Mutating a minibinder against a Hydrotalea SCO family protein

The target is an SCO family protein from Hydrotalea.

Target sequence: MKKNVSILLLLMFMNQHFIHAQEHTIYAIQQMDIEHHPMNIGKLKGQQIVVVNFLANTPNDIPFQLFFSLDTLYQQTKHAFQVILLPEKDNSPMLTDSALNHILSDMLHLPFTISASVSKYNLYDTTKNSLVRWLNNSADNRHFENEYNHADYKIYILNNKGELLSAFYEHPQINTIQLLKNIFIPNKRNDHN

Starting binder sequence: MDFLKELFKIAREARKTKTEDELFDIFLEIFQKYFGDDFSEDDLIFIWIFVSKLLFVDELLPEDASDEEIEEAIDEYLGKKIIERFKSMIS

Every structure and binding outcome described here is a computational prediction, not a measurement.

The starting design is the first reference, meaning the best design so far, from which each candidate is made and against which it is judged. Its Phe56, in helix 3, rests against the target's Phe68 and Ser69. Is the interaction likely to be reinforced by mutating Phe56 to Tyr?

Result: No, it is predicted to be undermined, and the candidate has no reliable placement on the target. Tyrosine adds only a hydroxyl, so this spot may have little tolerance for extra polarity or length.

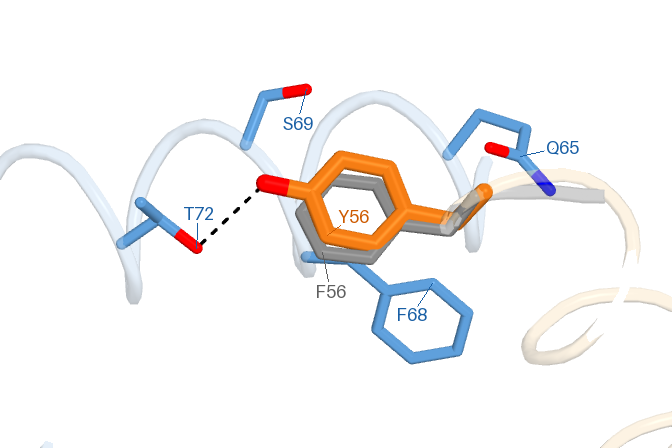
Phe56 to Tyr, with the old side chain in gray, the new one in orange, and target residues Gln65, Phe68, Ser69 and Thr72 in blue. Throughout, dashed lines are the polar contacts of just the one model drawn; the text goes by what most predictions agree on, which may be fewer bonds.

The binder's Ile49, also in helix 3, nestles among the target's Phe64, Met107 and Leu108. How would Ile49 to Val, together with Phe56 to Tyr, change the interaction?

Result: It would weaken it greatly, by prediction, leaving no dependable bound structure. The pair fares worse than Tyr56 alone, which suggests that removing even one carbon from this hydrophobic contact is costly.

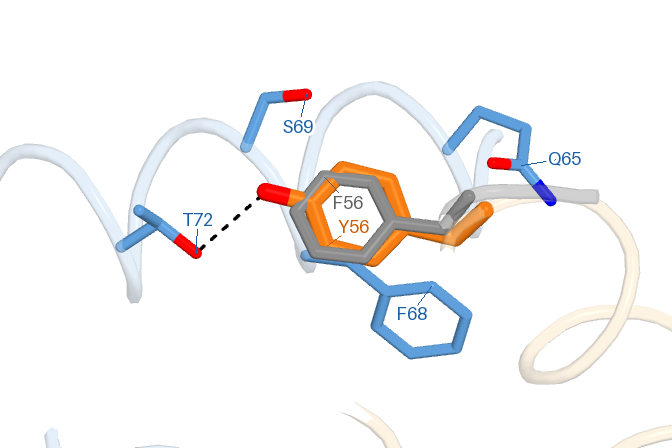
The Phe56 to Tyr mutation of this pair, near target residues Gln65, Phe68, Ser69 and Thr72.

Leu55, in the binder's helix 3, only grazes the target's Gln65. With Leu55 to Tyr, would the binder hold on more firmly?

Result: No, it is expected to hold about as firmly as before, and the mutation is not kept. Tyr55 also just brushes Gln65, while the binder's Ile45 loses contact with the target's Pro59. Position 55 seems peripheral enough to accept a ring without profiting from it.

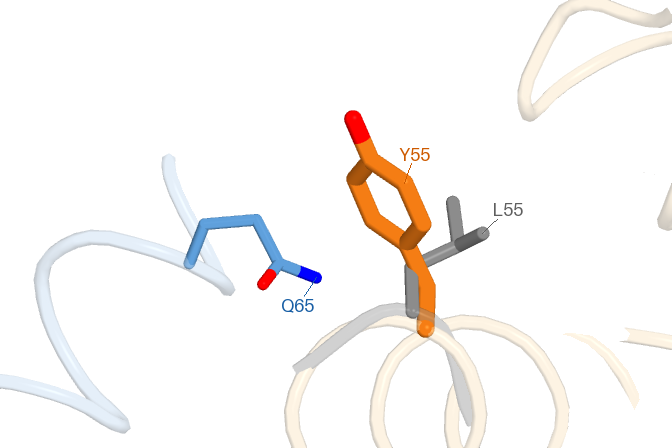
Leu55 to Tyr, beside the target's Gln65.

The binder's Asp42, in helix 3, forms a hydrogen bond with the target's His102. Does the Asp42 to Gly candidate lose affinity?

Result: Yes, predicted affinity falls steeply, and no clear binding arrangement emerges. Glycine has no side chain to offer the histidine and tends to loosen helices, and either effect could be responsible.

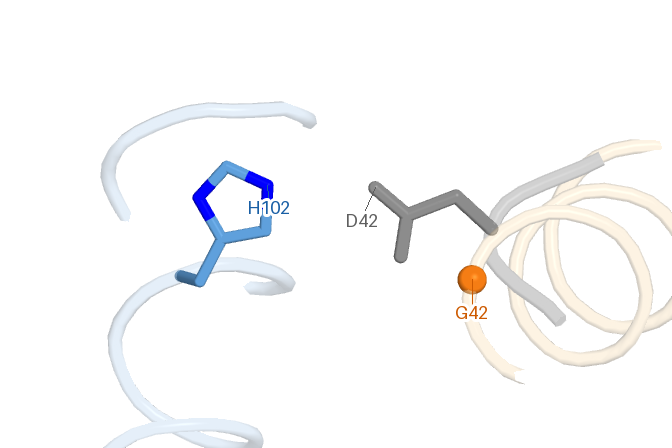
Asp42 to Gly, beside the target's His102.

Tyr77, in the binder's helix 4, lightly touches the target's Thr72 and Gln76. Would a candidate combining Tyr77 to Arg with Asp42 to Pro, which replaces the partner of target His102, bind more weakly than the reference, or more strongly?

Result: Far more weakly, the prediction says, with its position on the target unresolved. Proline cannot reproduce the aspartate's hydrogen bond and may strain the backbone, though Arg77 could share the blame.

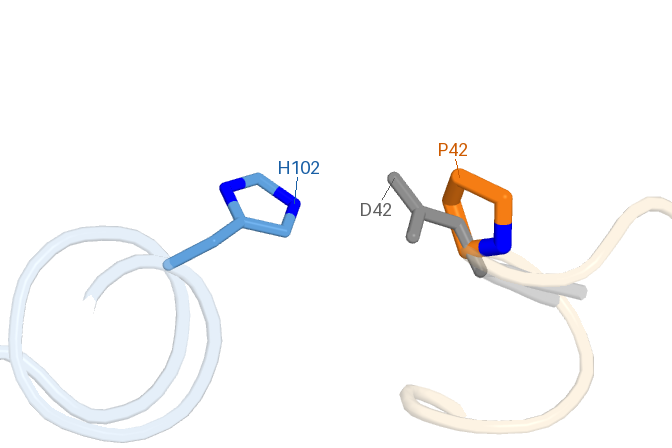
Asp42 to Pro near the target's His102, with the candidate overlaid on the reference pose.

Consider again the binder's Ile49, surrounded by the target's Phe64, Met107 and Leu108. Is the interaction likely to be reinforced by Ile49 to Arg?

Result: No, the modelled interaction is severely undermined, and no trustworthy complex forms. Burying a long, charged side chain among nonpolar groups is expensive, which is the probable cause.

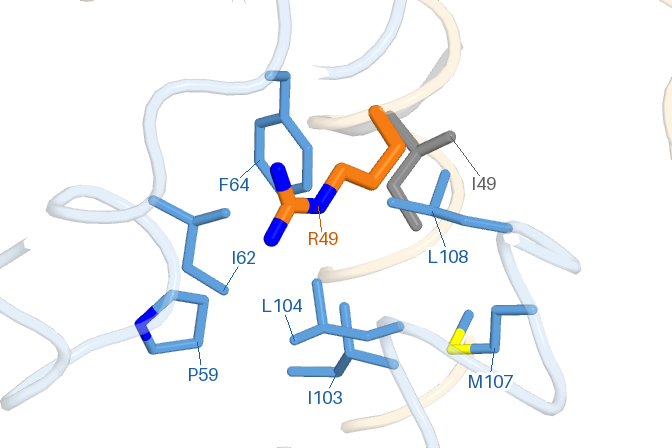
Ile49 to Arg, overlaid on the reference pose, with target residues Pro59, Ile62, Phe64, Ile103, Leu104, Met107 and Leu108.

In the binder's helix 3, Glu59 makes no lasting contact with the target, whereas Asp42 bonds to the target's His102. How would Asp42 to Gln plus Glu59 to Tyr change the interaction?

Result: It is predicted to weaken it sharply, and the binder cannot be placed with confidence. Glutamine can form hydrogen bonds but is longer than aspartate and uncharged, so it may suit the histidine less well. Its effect cannot be separated from that of Tyr59.

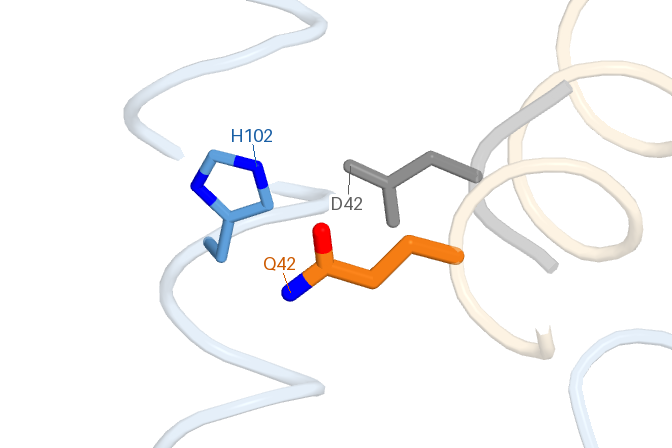
The Asp42 to Gln mutation of this pair, with the target's His102.

Asparagine is close to aspartate in size and shape. With Asp42 to Asn opposite the target's His102, and Leu55 to Val at the glancing contact with its Gln65, would the binder hold on more firmly?

Result: No, much less firmly in the computation, with no settled pose. Every candidate that replaces Asp42 has fared badly, hinting that the negative charge matters, although Val55 may contribute here.

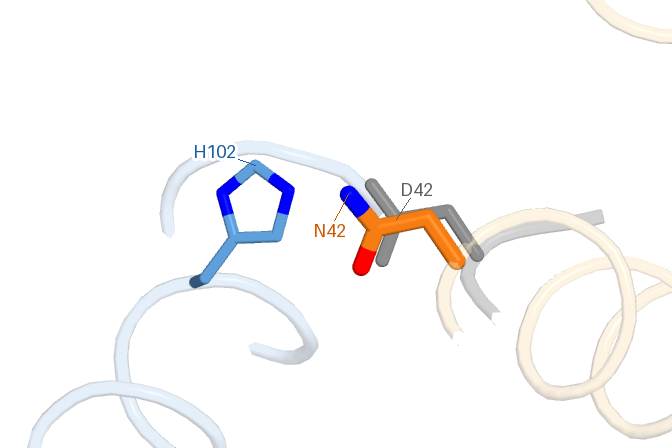
The Asp42 to Asn mutation of this pair, with the target's His102.

Trp48, in the binder's helix 3, lies against the target's Asn60. Does the Trp48 to Ser candidate lose affinity?

Result: Yes, much of the computed affinity is lost, and the new contacts are too uncertain to describe. Serine is probably too short to cover the surface that the large indole ring reaches.

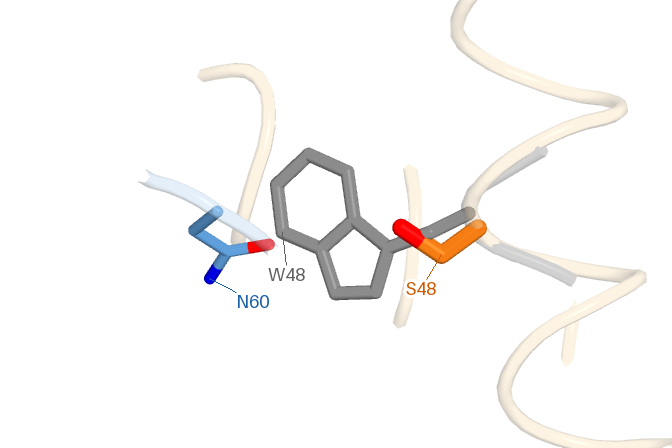
Trp48 to Ser, beside the target's Asn60.

Glu20 lies in the binder's helix 2 and has no consistent partner on the target. Would the Glu20 to Ser candidate bind more weakly than the reference, or more strongly?

Result: More weakly, according to the prediction, and without a well-defined docking position. The contacts do not explain this. Serine's lower preference for helices is one possibility.

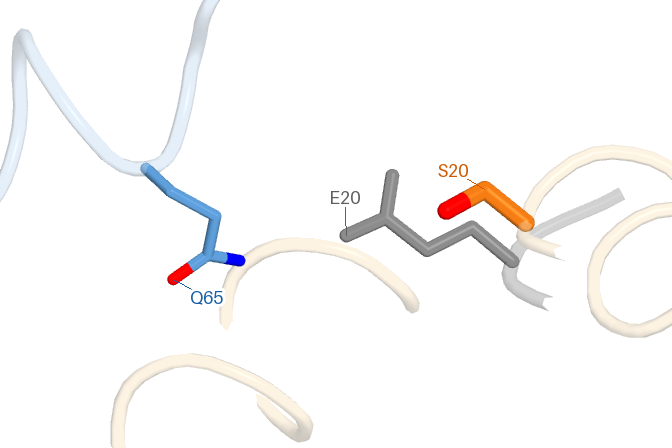
Glu20 to Ser, shown with the target's Gln65.

Return to two of the binder's aromatic residues, Trp48 on the target's Asn60 and Tyr77 skimming its Thr72 and Gln76. Is the interaction likely to be reinforced by Trp48 to Thr together with Tyr77 to Gln?

Result: No, it is expected to be badly undermined, and no convincing bound arrangement appears. Threonine, like serine, may lack the reach needed at position 48, but the change at 77 could also matter.

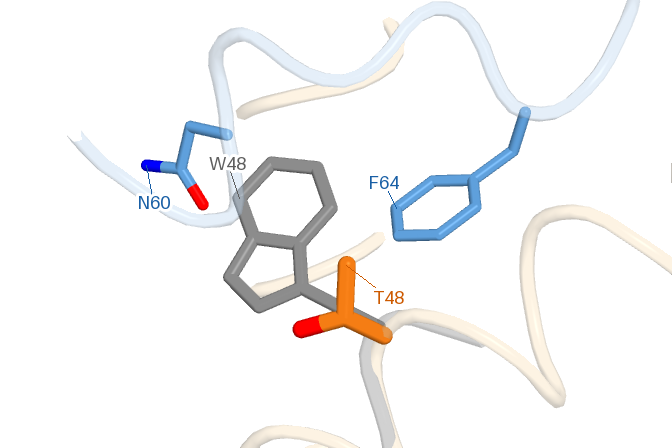
Trp48 to Thr, overlaid on the reference pose, with target residues Asn60 and Phe64.

The binder's Ile49 presents a branched hydrophobic side chain to the target's Phe64, Met107 and Leu108. How would Ile49 to Met change the interaction?

Result: It would weaken the modelled interaction drastically, leaving the binder's placement in doubt. Methionine is also hydrophobic, but longer, unbranched and more flexible. Taken with the valine and arginine candidates, this suggests that the patch selects for shape as well as nonpolar character.

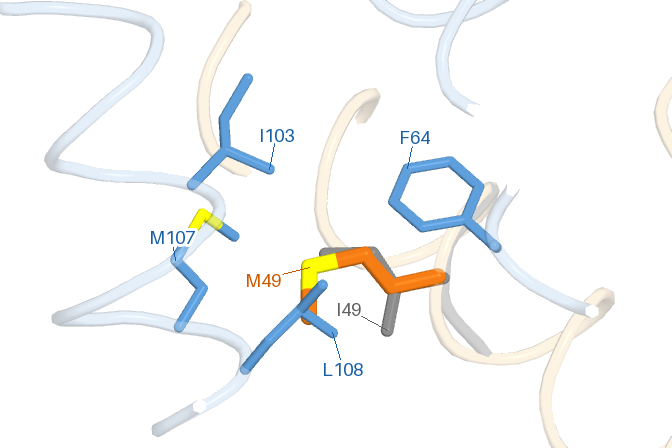
Ile49 to Met, overlaid on the reference pose, with target residues Phe64, Ile103, Met107 and Leu108.

The binder's Leu55 brushes the target's Gln65, and its neighbor Phe56 leans on the target's Phe68 and Ser69. Given both Leu55 to Tyr and Phe56 to Ile, would the binder hold on more firmly?

Result: No, the predicted hold is far looser, and no reliable complex is found. Since Tyr55 alone makes little difference, Ile56 is the likelier cause, perhaps because it cannot replace the contact between two aromatic rings. The starting design is still the reference.

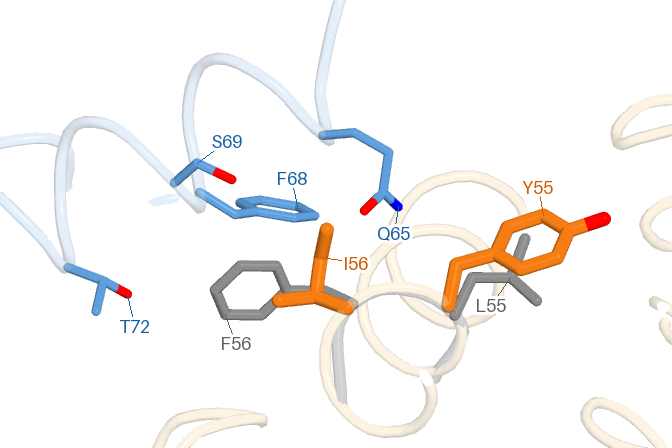
Phe56 to Ile and Leu55 to Tyr, overlaid on the reference pose, with target residues Gln65, Phe68, Ser69 and Thr72.

Recall that the binder's Glu20 has no steady contact and that its Trp48 lies against the target's Asn60. Does a candidate carrying Glu20 to Ile and Trp48 to Arg lose affinity?

Result: No, it gains predicted affinity and becomes the reference, carrying both mutations forward. Arg48 forms a hydrogen bond with the target's Asn60 and rests against both Asn60 and Phe64, while Ile20 just reaches the target's Gln65. The binder's Leu55 now presses against Gln65, its Glu59 forms a hydrogen bond with that same residue, and its Asp42 meets the target's Met107. In exchange, the binder's Ser52 loses its backbone hydrogen bond with Gln65 and its contact with the target's Phe68.

Arginine plausibly supplies the reach that serine and threonine lack, with a tip rich in hydrogen bond donors. Neither mutation is tested alone, however, so the credit belongs to the pair.

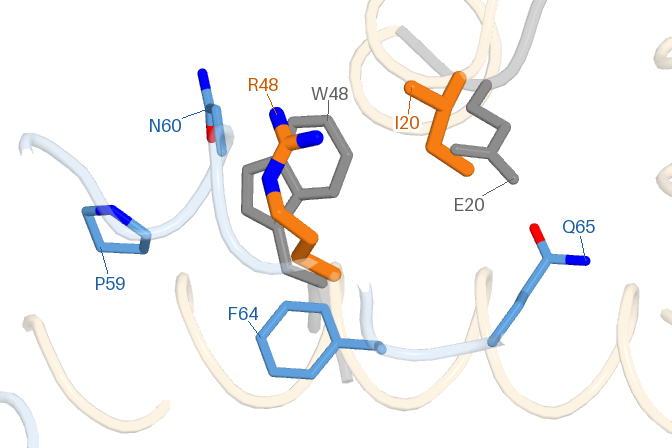
Trp48 to Arg and Glu20 to Ile, with target residues Pro59, Asn60, Phe64 and Gln65.

In this reference, Ser52 of the binder's helix 3 touches only the target's Phe64. Would the Ser52 to Gln candidate bind more weakly, or more strongly?

Result: Much more strongly, by prediction, and it becomes the reference. Gln52 lies against the target's Phe64 and Phe68 and hydrogen bonds with its Gln65, through both backbone and side chain. Some packing is given up, between binder Asp42 and target Met107, binder Ile45 and target Pro59, and binder Arg48 and target Phe64. Glutamine seems to suit this mixed surface because it is long enough to lie along the rings while offering an amide to a polar partner.

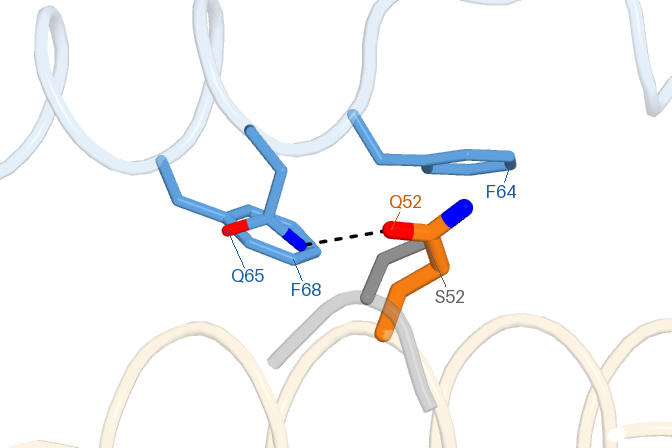
Ser52 to Gln, with target residues Phe64, Gln65 and Phe68.

Asp75, in the binder's helix 4, makes no regular contact with the target. Is the interaction likely to be reinforced by Asp75 to Ala?

Result: No, it is predicted to be undermined, so Asp75 stays. Alanine makes no regular contact either, and the interface offers no explanation. The aspartate might instead support the binder's own fold or charge balance.

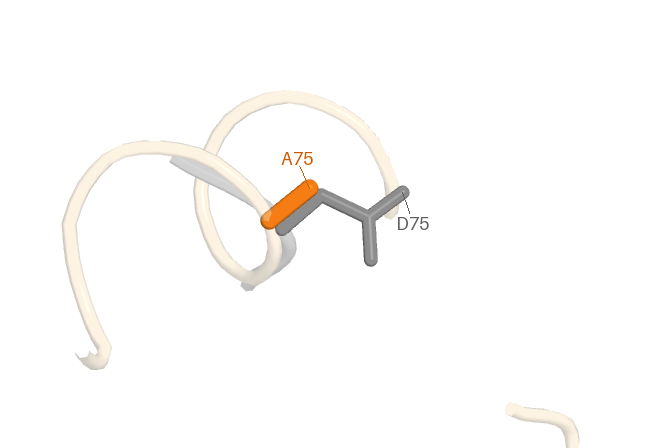
Asp75 to Ala, with no target residue near enough to be drawn.

Lys53, in the binder's helix 3, lies along the target's Phe68. How would Lys53 to Phe change the interaction?

Result: It would greatly weaken the computed interaction, and Lys53 is retained. Phe53 still meets Phe68, and the binder's Lys81 gains a hydrogen bond to the backbone of the target's His109. But binder Gln52 loses its hydrogen bonds with target Gln65, and binder Ile49 parts from target Met107. The rigid ring may shift the helix enough to disturb these more valuable contacts.

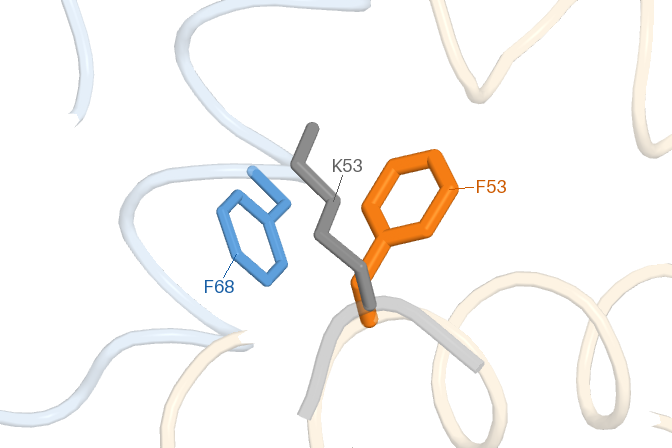
Lys53 to Phe, beside the target's Phe68.

The best design overall carries Glu20 to Ile, Trp48 to Arg and Ser52 to Gln. It is predicted to bind far better than the starting design, and its interface is modelled with confidence.

Final binder sequence: MDFLKELFKIAREARKTKTIDELFDIFLEIFQKYFGDDFSEDDLIFIRIFVQKLLFVDELLPEDASDEEIEEAIDEYLGKKIIERFKSMIS

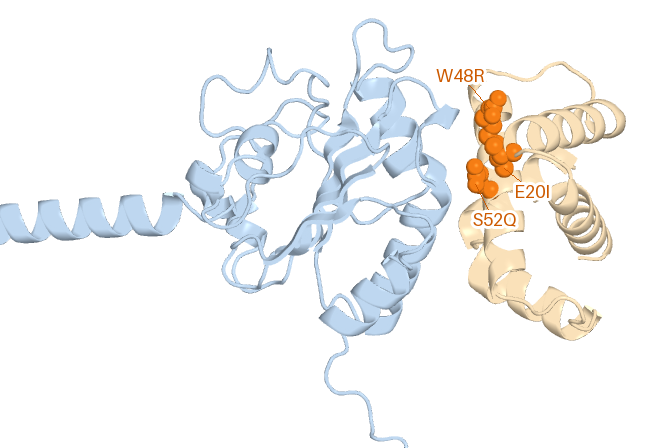
The whole final complex, with the target in pale blue, the binder in pale orange, and the side chains that differ from the start as orange spheres.

What, then, does this target want from a binder? The predictions favor a helix, here helix 3, that covers the hydrophobic surface formed by the target's Phe64, Phe68, Ile103, Met107 and Leu108. On the binder, they favor isoleucine at 49 against the target's Phe64, Met107 and Leu108, phenylalanine at 56 against its Phe68 and Ser69, and a flexible lysine at 53 along Phe68. The binder's Ile45, never mutated, adds packing against the target's Ile103 and Met107.

Around that surface, the predictions favor polar side chains long enough to reach a hydrogen bond partner: glutamine at 52 for the target's Gln65, which is the clearest single gain, aspartate at 42 for its His102, and arginine at 48 for its Asn60, tested only together with Ile20. In the final model, the binder's Asp21 also bonds to Asn60, while its Tyr77 and Lys81 rest against the target's Thr72 and His109, respectively.

The predictions argue against replacing the binder's Asp42, putting a short side chain at 48, altering the shape or charge at 49, placing phenylalanine at 53, or exchanging Phe56 for tyrosine or isoleucine. They also advise caution at positions without a steady target contact, since Glu20 to Ser and Asp75 to Ala each lower the expected binding.